# Fitting a minibinder to the loops of dTDP-4-dehydrorhamnose 3,5-epimerase

A protein surface made largely of loops poses a mixed chemical problem. At this site on dTDP-4-dehydrorhamnose 3,5-epimerase, nonpolar valine, leucine and proline side chains lie among acidic residues and exposed backbone groups. A binder has to cover the greasy parts without stripping water from polar groups that it cannot then satisfy.

Target sequence: MQVTKLAIPGAYVFEPKRFGDDRGFFSETYNQKVFDELLPDTNFVQDNHSLSRDVGVLRGLHFQTPPFDQGKLVRVTRGKVLDVIVDIRVGSPTYGQHVAVELSADNWKQLWAPPGMAHGFCTLEPDTEFLYKVTNFYAPDHDAGIAYDDPDLDIDWPVTPDTVIQSEKDKQLPKLKDFNSPFQFKEE

Starting minibinder, 65 residues: SRPPTNRELYYEASEIYRRTRSAELIRELVRRARAEGVPERMIRQVVLIVGYLFGARKRLKAVLR

The two are predicted to dock like this:
Amino acid sequence: MQVTKLAIPGAYVFEPKRFGDDRGFFSETYNQKVFDELLPDTNFVQDNHSLSRDVGVLRGLHFQTPPFDQGKLVRVTRGKVLDVIVDIRVGSPTYGQHVAVELSADNWKQLWAPPGMAHGFCTLEPDTEFLYKVTNFYAPDHDAGIAYDDPDLDIDWPVTPDTVIQSEKDKQLPKLKDFNSPFQFKEE
Amino acid sequence: SRPPTNRELYYEASEIYRRTRSAELIRELVRRARAEGVPERMIRQVVLIVGYLFGARKRLKAVLR
């Protein structure tokens, strides 16, 4: 399994191997022993799956507030997304910076977003299936986010406000400058 | 018949551009989609995303004029 360290501290891209023949392929997409070498205190408790029928569907940028904060291991099993994480850990050397990664069934990449990231994606193909493991249960009273199109983030999404498909809730998320982050960066 | 869906327009635009790399053929698709009653928002969305995918954002954005 190939591992790439991202510019945001604690974030990684994983590339599981696929073993293929004429029948298809086999892939070990999560093995706790393997992942614990980099993420030793990570315990996944819930798996989530979404289908987005249309291209240009954007979900995010989301997080849950402590003590229900989440690390997320995300991947795409059908279709393609542009996946984005924003570092919202106060005191981080990369606070307010983002990383954008293409995740698809074709590239088989997985993104690890540690706790303290605002996370979102935009579909680049129809019928995109997005799957992820999280380190904390869904807690609706702790559900929060920041605006995907915040000018201070300057994220190069392939959508515009007049073309994006997003929920009413996501349209109302605050800008970064109006946001008091509940996360603190912990030095190694 | 009914106007194409987001998915149908996407696959047609994507296949045209993948095969031909022709902004002119995408312009013809846009004209046809407008004539068939496809909402302008959907046309813009599909064309901008196809432009992003093939590294042709400026060229294909110009098609929407």
């Amino acid at each position: 399994m190939q591992v790439t360290k991202l510019a945001i501290p604690g974030a990684y891209v994983f590339e599981p191997k696929r073993f293929g023949d004429d029948r298809g392929f086999f892939s070990e997409t999560y093995n706790q022993k393997v992942f614990d070498e980099l993420l030793p205190d990570t315990n996944f408790v819930q798996d989530n799956h979404s289908l987005s029928r249309d291209v240009g569907v954007l979900r995010g940028l989301h997080f849950q507030t402590p003590p229900f904060d989440q690390g997320k291991l995300v991947r795409v099993t059908r279709g393609k997304v542009l996946d984005v994480i924003v570092d919202i850990r106060v005191g981080s050397p990369t606070y307010g910076q983002h990383v954008a990664v293409e995740l698809s069934a074709d590239n088989w990449k997985q993104l690890w977003a540690p706790p303290g990231m605002a996370h979102g994606f935009c579909t680049l193909e129809p019928d995109t299936e997005f799957l992820y493991k999280v380190t904390n249960f869904y807690a609706p009273d702790h559900d929060a986010g920041i605006a995907y199109d915040d000018p201070d983030l300057d994220i190069d999404w392939p959508v515009t406000p007049d073309t994006v498909i997003q929920s009413e809730k996501d349209k109302q998320l605050p800008k970064l400058k109006d946001f008091n982050s509940p996360f603190q960066f912990k030095e190694e | 018949s009914r106007p194409p869906t987001n998915r149908e327009l996407y696959y047609e635009a994507s296949e045209i551009y993948r095969r031909t790399r022709s902004a002119e053929l995408i312009r013809e698709l846009v004209r046809r989609a407008r004539a068939e009653g496809v909402p302008e928002r959907m046309i813009r969305q599909v064309v901008l995303i196809v432009g992003y995918l093939f590294g042709a954002r400026k060229r294909l954005k110009a098609v929407l004029r």

All structures and binding effects described here were predicted by computation, and none is an experimental finding.

In the starting model, the binder's first helix placed Asn6, Arg7, Tyr10 and Tyr11 against the target loops around Val55 and Pro126. Its third helix laid Gln45, Ile49, Tyr52 and Leu53 across a patch that included the target's Val55, Leu124, Pro158 and Thr163. Binder Arg41 and Arg44, also in helix 3, and Arg57 in helix 4 reached the target loop running from Asp156 to Ile165. Each mutant was made from, and compared with, the best design so far, called the reference.

## 1. Y11F

The Y11F mutation was predicted to leave affinity for the target about the same. Binder Tyr11, in helix 1, rested on target Pro126, and phenylalanine did likewise. Elsewhere, binder Gln45 gained a contact with target Ile165, while binder Arg41 lost its packing on target Thr163. The ring seemed sufficient for covering the proline, with the hydroxyl adding little. The starting design remained the reference.

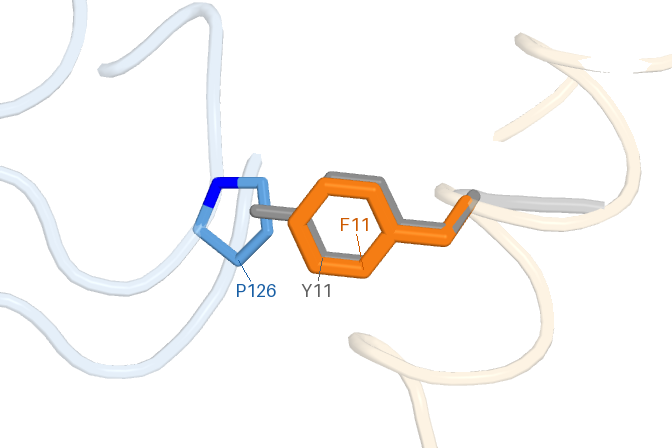
Y11F beside target Pro126, with the old side chain in gray, the new one in orange and the target in blue. These views use one predicted model apiece and draw its polar contacts as dashes; a bond that most other predictions lack is treated as absent in the text.

## 2. I49A

The thing to know about I49A is that it greatly weakened the predicted interaction. Binder Ile49, in helix 3, had packed against the target's Val55 and Leu124, whereas the alanine mutant could not be placed reliably on the target. A lone methyl group probably fell short of these two nonpolar side chains, leaving a gap between the proteins. The change was dropped.

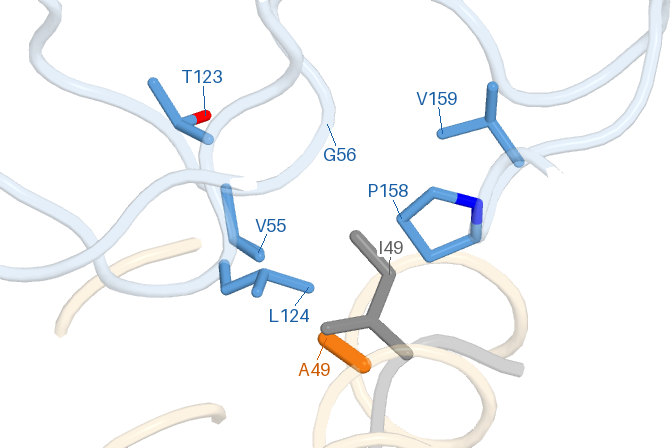
I49A among target Val55, Gly56, Leu124 and Pro158.

## 3. I49R

Incorporating I49R sharply reduced computed affinity. No trustworthy bound arrangement emerged, so the arginine's contacts were unknown. An acidic target might seem to invite positive charge, but the isoleucine's partners had been the hydrocarbon side chains of target Val55 and Leu124. A long, charged residue was probably hard to fit there and costly to remove from water. The reference kept Ile49.

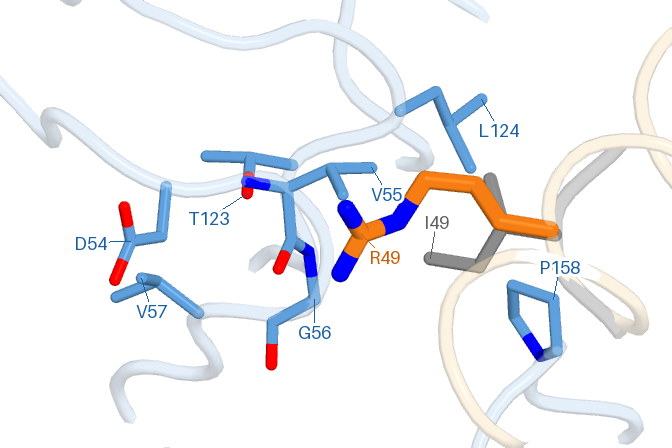
I49R, laid onto the earlier design's pose, near target Asp54, Val55, Leu124 and Pro158.

## 4. Y10K + I49L + Y52L

The Y10K + I49L + Y52L variant was predicted to bind the target far worse. In the reference, binder Tyr10 in helix 1 covered target Val55, Glu125 and Pro126 and hydrogen-bonded to the backbone of target Leu124. Binder Tyr52 in helix 3 lay on target Leu124 and Pro158. With both rings removed and the branching at binder position 49 altered, the model found no convincing complex. Lost packing was a plausible cause, though no single change could be blamed, and none was kept.

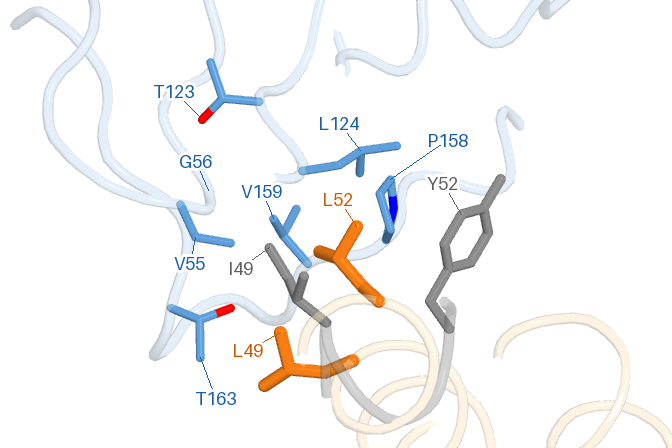
The I49L and Y52L changes with target Val55, Leu124, Pro158 and Thr163.

## 5. R7W

The R7W variant showed poorer predicted binding. Binder Arg7, in helix 1, had both leaned on target Pro126 and formed a salt bridge with target Asp127. Tryptophan preserved the proline contact but had no charge to offer the aspartate. The larger nonpolar surface apparently did not repay the lost ion pair, and the reference stood.

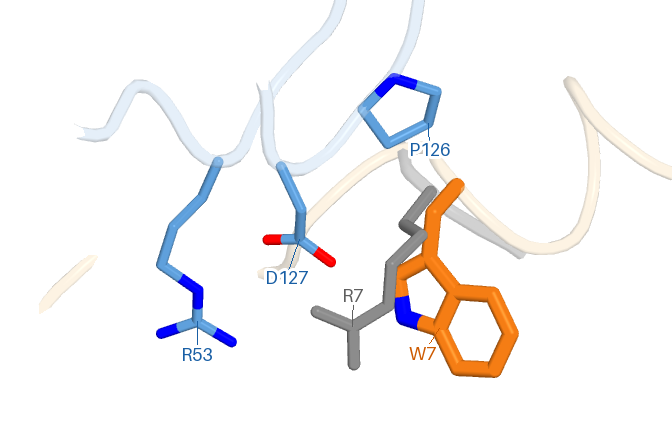
R7W near target Arg53, Pro126 and Asp127.

## 6. Y10F

When the binder was modified through Y10F, its predicted affinity rose. Phenylalanine retained the packing on target Val55, Glu125 and Pro126 but gave up the hydrogen bond to the backbone of target Leu124. Binder Arg7 also came close to the like charge of target Arg78.

Neither difference explained the gain. One possibility is that the tyrosine hydroxyl cost more to pull out of water than its hydrogen bond returned. This mutant became the reference.

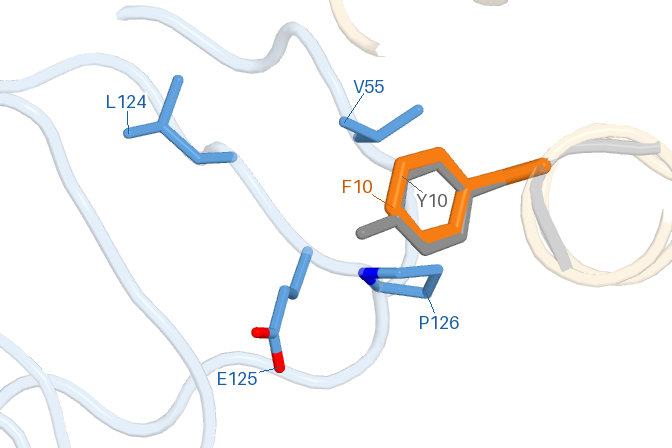
Y10F against target Val55, Leu124, Glu125 and Pro126.

## 7. Y52G

The Y52G mutation severely compromised modelled affinity. The ring of binder Tyr52 had spanned target Leu124 and Pro158, and without it the binder's position became uncertain. Glycine has no side chain to pack and also tends to destabilize helices, so the damage may have involved both the interface and helix 3 itself. Tyrosine was retained.

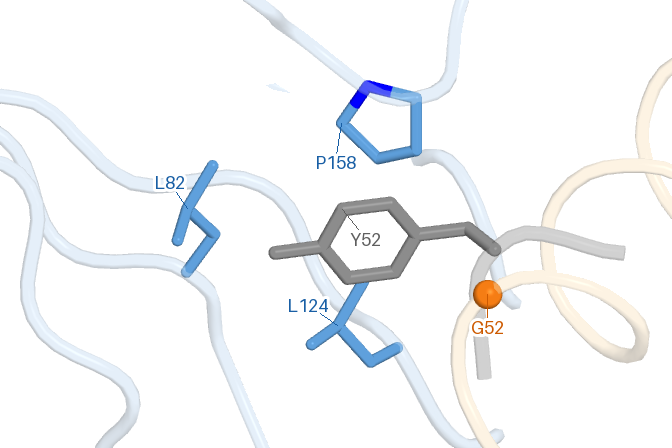
Y52G beside target Leu82, Leu124 and Pro158.

## 8. I49Y

The main point about I49Y is that it made the predicted interaction much weaker. In the current reference, binder Ile49 nestled among target Val55, Leu124 and Pro158, but tyrosine yielded no dependable model of the complex. Its long, rigid side chain probably crowded that space. Together with the alanine and arginine mutants, this suggested a need for a medium-sized nonpolar residue, and isoleucine stayed.

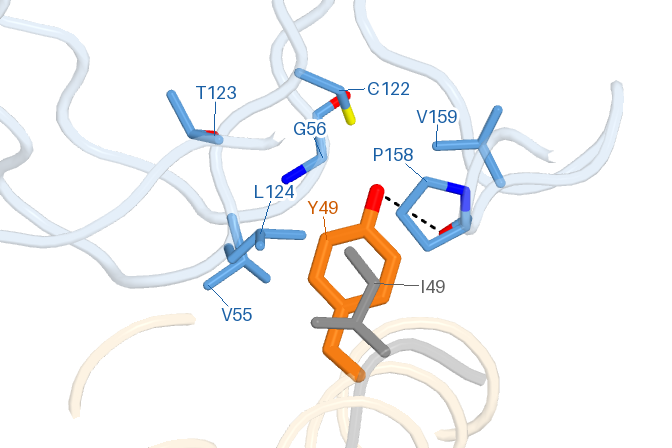
I49Y among target Val55, Gly56, Leu124, Pro158 and Val159.

## 9. R57M

Incorporating R57M lowered the expected affinity. From helix 4, binder Arg57 had formed a salt bridge with target Asp156 and a hydrogen bond to the backbone of target Trp157. Methionine made no lasting contact with the target. It is long and flexible like arginine, so the loss most likely reflected the missing charged, hydrogen-donating tip. The change was not carried forward.

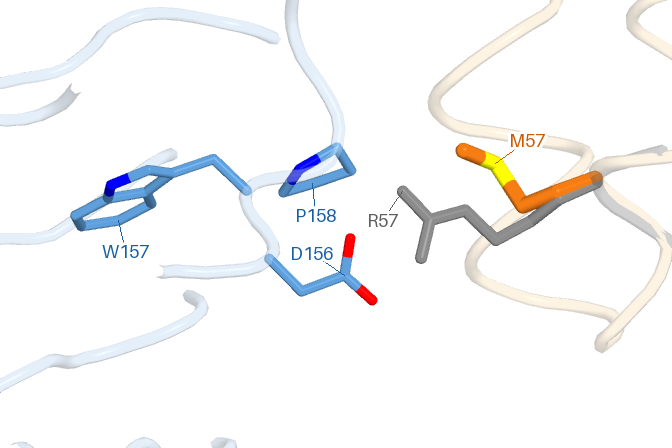
R57M next to target Asp156, Trp157 and Pro158.

## 10. Q45V

The Q45V variant was computed to bind the target better. Binder Gln45, in helix 3, had touched target Gly56, Thr163 and Ile165 and hydrogen-bonded to the threonine's backbone. Valine kept only the packing on that threonine, but its neighbours gained: binder Leu48 now met target Thr163, and binder Arg41 hydrogen-bonded to the backbone of target Pro161. A shorter side chain may have let the helix settle more comfortably against this loop. Q45V joined Y10F in the reference.

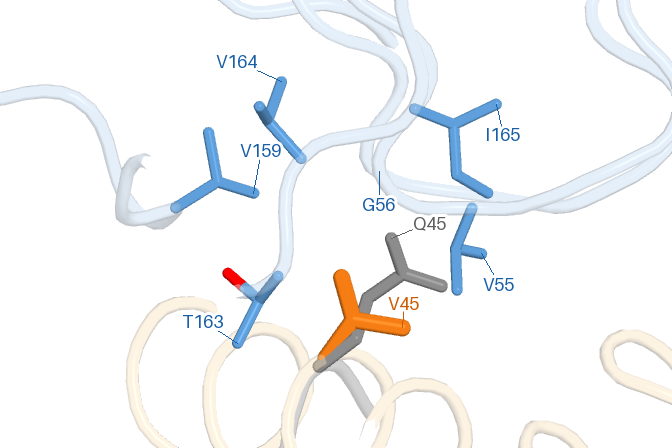
Q45V with target Val55, Gly56, Thr163 and Ile165.

## 11. V45N

The V45N variant showed essentially unchanged binding in the prediction. Where valine had packed on target Thr163, asparagine rested on target Val55 and hydrogen-bonded to the backbones of both residues. Binder Leu48 lost its contact with target Thr163.

The new polar bonds may have balanced the lost packing. Since valine and asparagine are both shorter than glutamine, compactness seemed to matter more here than polarity. The reference kept Val45.

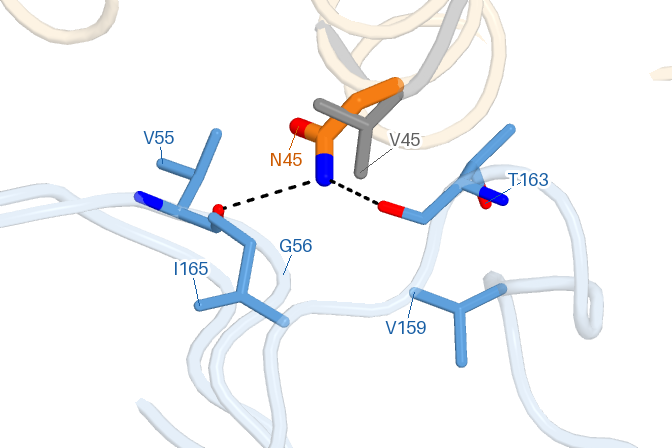
V45N near target Val55, Gly56 and Thr163.

## 12. F10L

With F10L as the modification, the binder's predicted affinity fell steeply. Leucine still reached target Val55 and Pro126, but it missed target Glu125, which the phenyl ring had covered. Binder Arg41 also lost its hydrogen bond to target Pro161. Hydrophobicity alone was apparently not enough, perhaps because a flat ring matched this surface better than a branched chain. Phe10 remained in the reference.

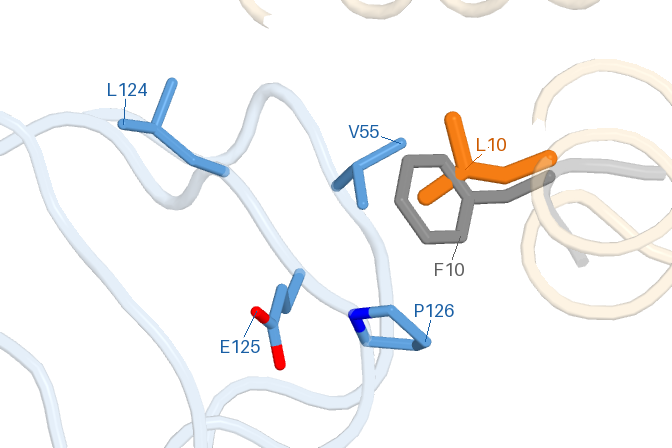
F10L facing target Val55, Leu124, Glu125 and Pro126.

## 13. F10L + R44E + L53K

The F10L + R44E + L53K mutations badly compromised predicted affinity, and no credible docking arrangement remained. In helix 3 of the reference, Arg44 had paired with target Asp162, and Leu53 had rested on target Leu124. Glutamate would face a like charge, while lysine would bring charge onto a nonpolar contact. Both were plausible liabilities, but F10L had been very damaging alone, so their own costs could not be judged. All three changes were discarded.

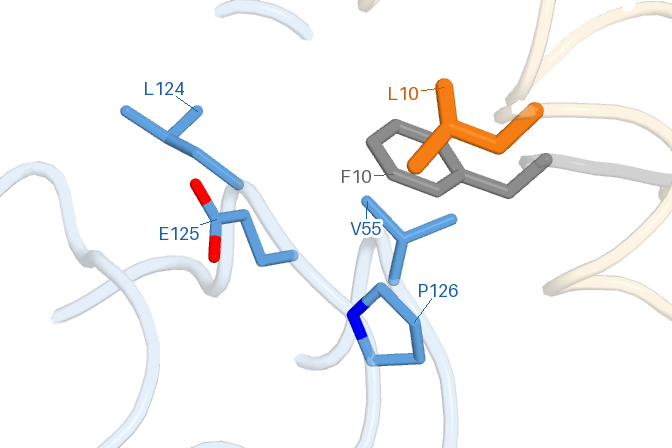
The F10L change of this mutant, with target Val55, Leu124, Glu125 and Pro126.

## 14. N6I + F10W + L48M

The thing to note about N6I + F10W + L48M is that it weakened the modelled interaction. Binder Asn6, in helix 1, had packed on target Asp54 and hydrogen-bonded to the backbone of target Val55. Isoleucine only grazed these residues and target Ile165. Binder Met48 brushed target Pro158 in place of leucine's contact with target Thr163, and binder Arg41 lost its bond to target Pro161.

Tryptophan kept the same packing partners as phenylalanine. That made the other two changes the more obvious suspects, although the larger ring was never tested alone. The reference was unchanged.

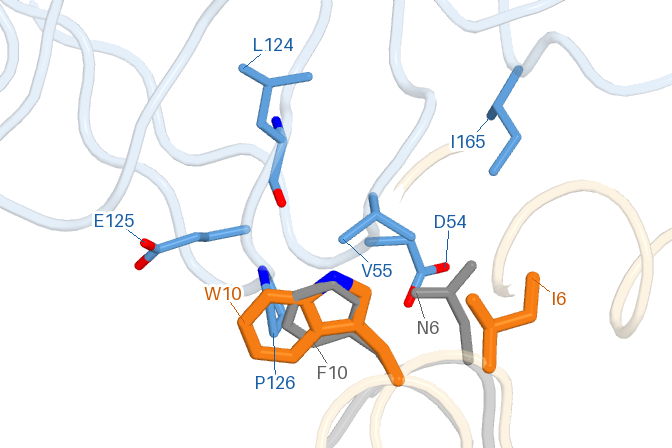
N6I and F10W with target Asp54, Val55, Glu125, Pro126 and Ile165.

## 15. N6S + Y11F + R44H

Incorporating N6S + Y11F + R44H reduced predicted affinity. Binder Ser6 lacked asparagine's hydrogen bond and scarcely reached target Asp54. Binder His44 made only a glancing contact with target Thr163 and no salt bridge to target Asp162. Nearby, binder Arg41 lost its packing on that aspartate and its bond to target Pro161.

Binder Phe11 still sat on target Pro126, and this change had been neutral in the starting design. The loss therefore probably arose at binder position 6, position 44 or both. The mutant was set aside.

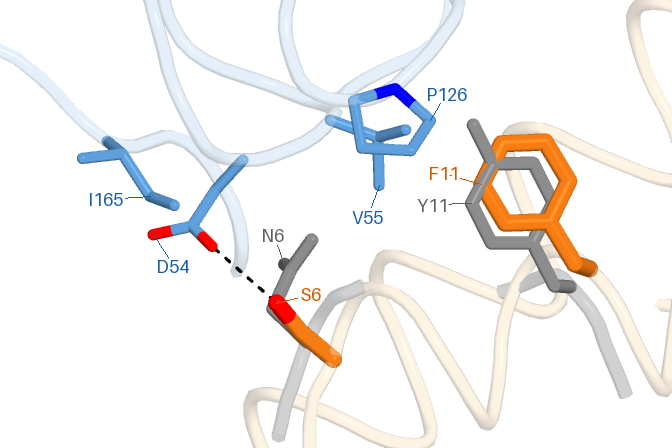
N6S and Y11F near target Asp54, Val55, Pro126 and Ile165.

## 16. R7K + V38A + M42R

The R7K + V38A + M42R variant was predicted to bind the target better. Binder Lys7 preserved the contact with target Pro126 and the salt bridge to target Asp127, and it added packing against that aspartate. Unlike arginine, it did not sit close to target Arg78. Binder positions 38, in a loop, and 42, in helix 3, had no consistent contact with the target before or after.

Relief of charge repulsion was a reasonable explanation, but indirect effects of the other two changes could not be excluded. All three entered the reference.

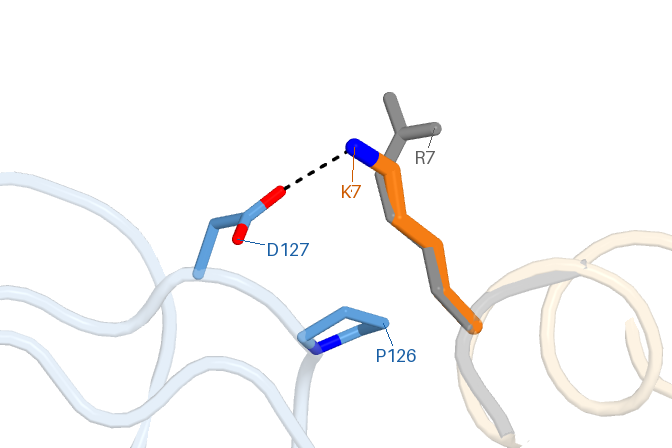
R7K beside target Pro126 and Asp127.

## What the predictions favored

The best design overall carried R7K + Y10F + V38A + M42R + Q45V. It ranked far above the start in predicted binding, and its interface was modelled with confidence.

Final sequence: SRPPTNKELFYEASEIYRRTRSAELIRELVRRARAEGAPERRIRVVVLIVGYLFGARKRLKAVLR

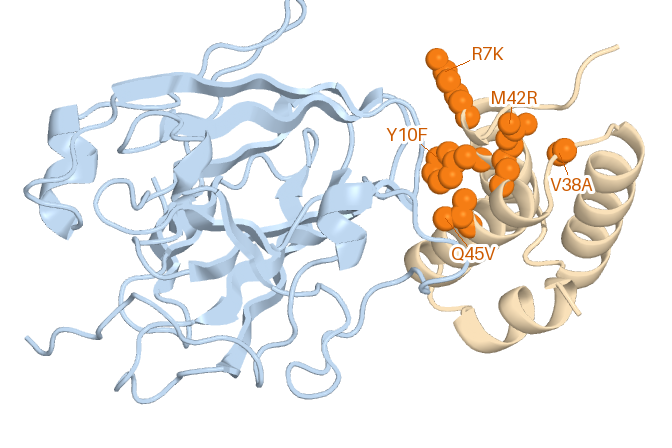
The whole final complex, with the target in pale blue, the binder in pale orange and the side chains that differ from the start as orange spheres.

The predictions favored a closely fitted nonpolar core over the target's Val55, Leu124, Pro126 and Pro158. On the binder, that meant phenylalanine at position 10, isoleucine at 49 and tyrosine at 52, with Leu53 alongside. Binder position 11 accepted either tyrosine or phenylalanine, and position 45 suited a compact residue, whether valine or asparagine.

Around this core, the models favored positive side chains at binder positions 7 and 57, facing target Asp127 and Asp156. Support for binder Asn6 and Arg44, and for lysine over arginine at 7, came only from combined changes. Binder Arg41 bonded to the target's backbone but was never varied.

The predictions argued against a tiny, bulky or charged residue at binder position 49, leucine at 10, glycine at 52, and giving up the outer salt bridges. They favored side chains of the right shape in the nonpolar centre, even at the price of a hydrogen bond, with positive charges placed where an acidic partner was within reach.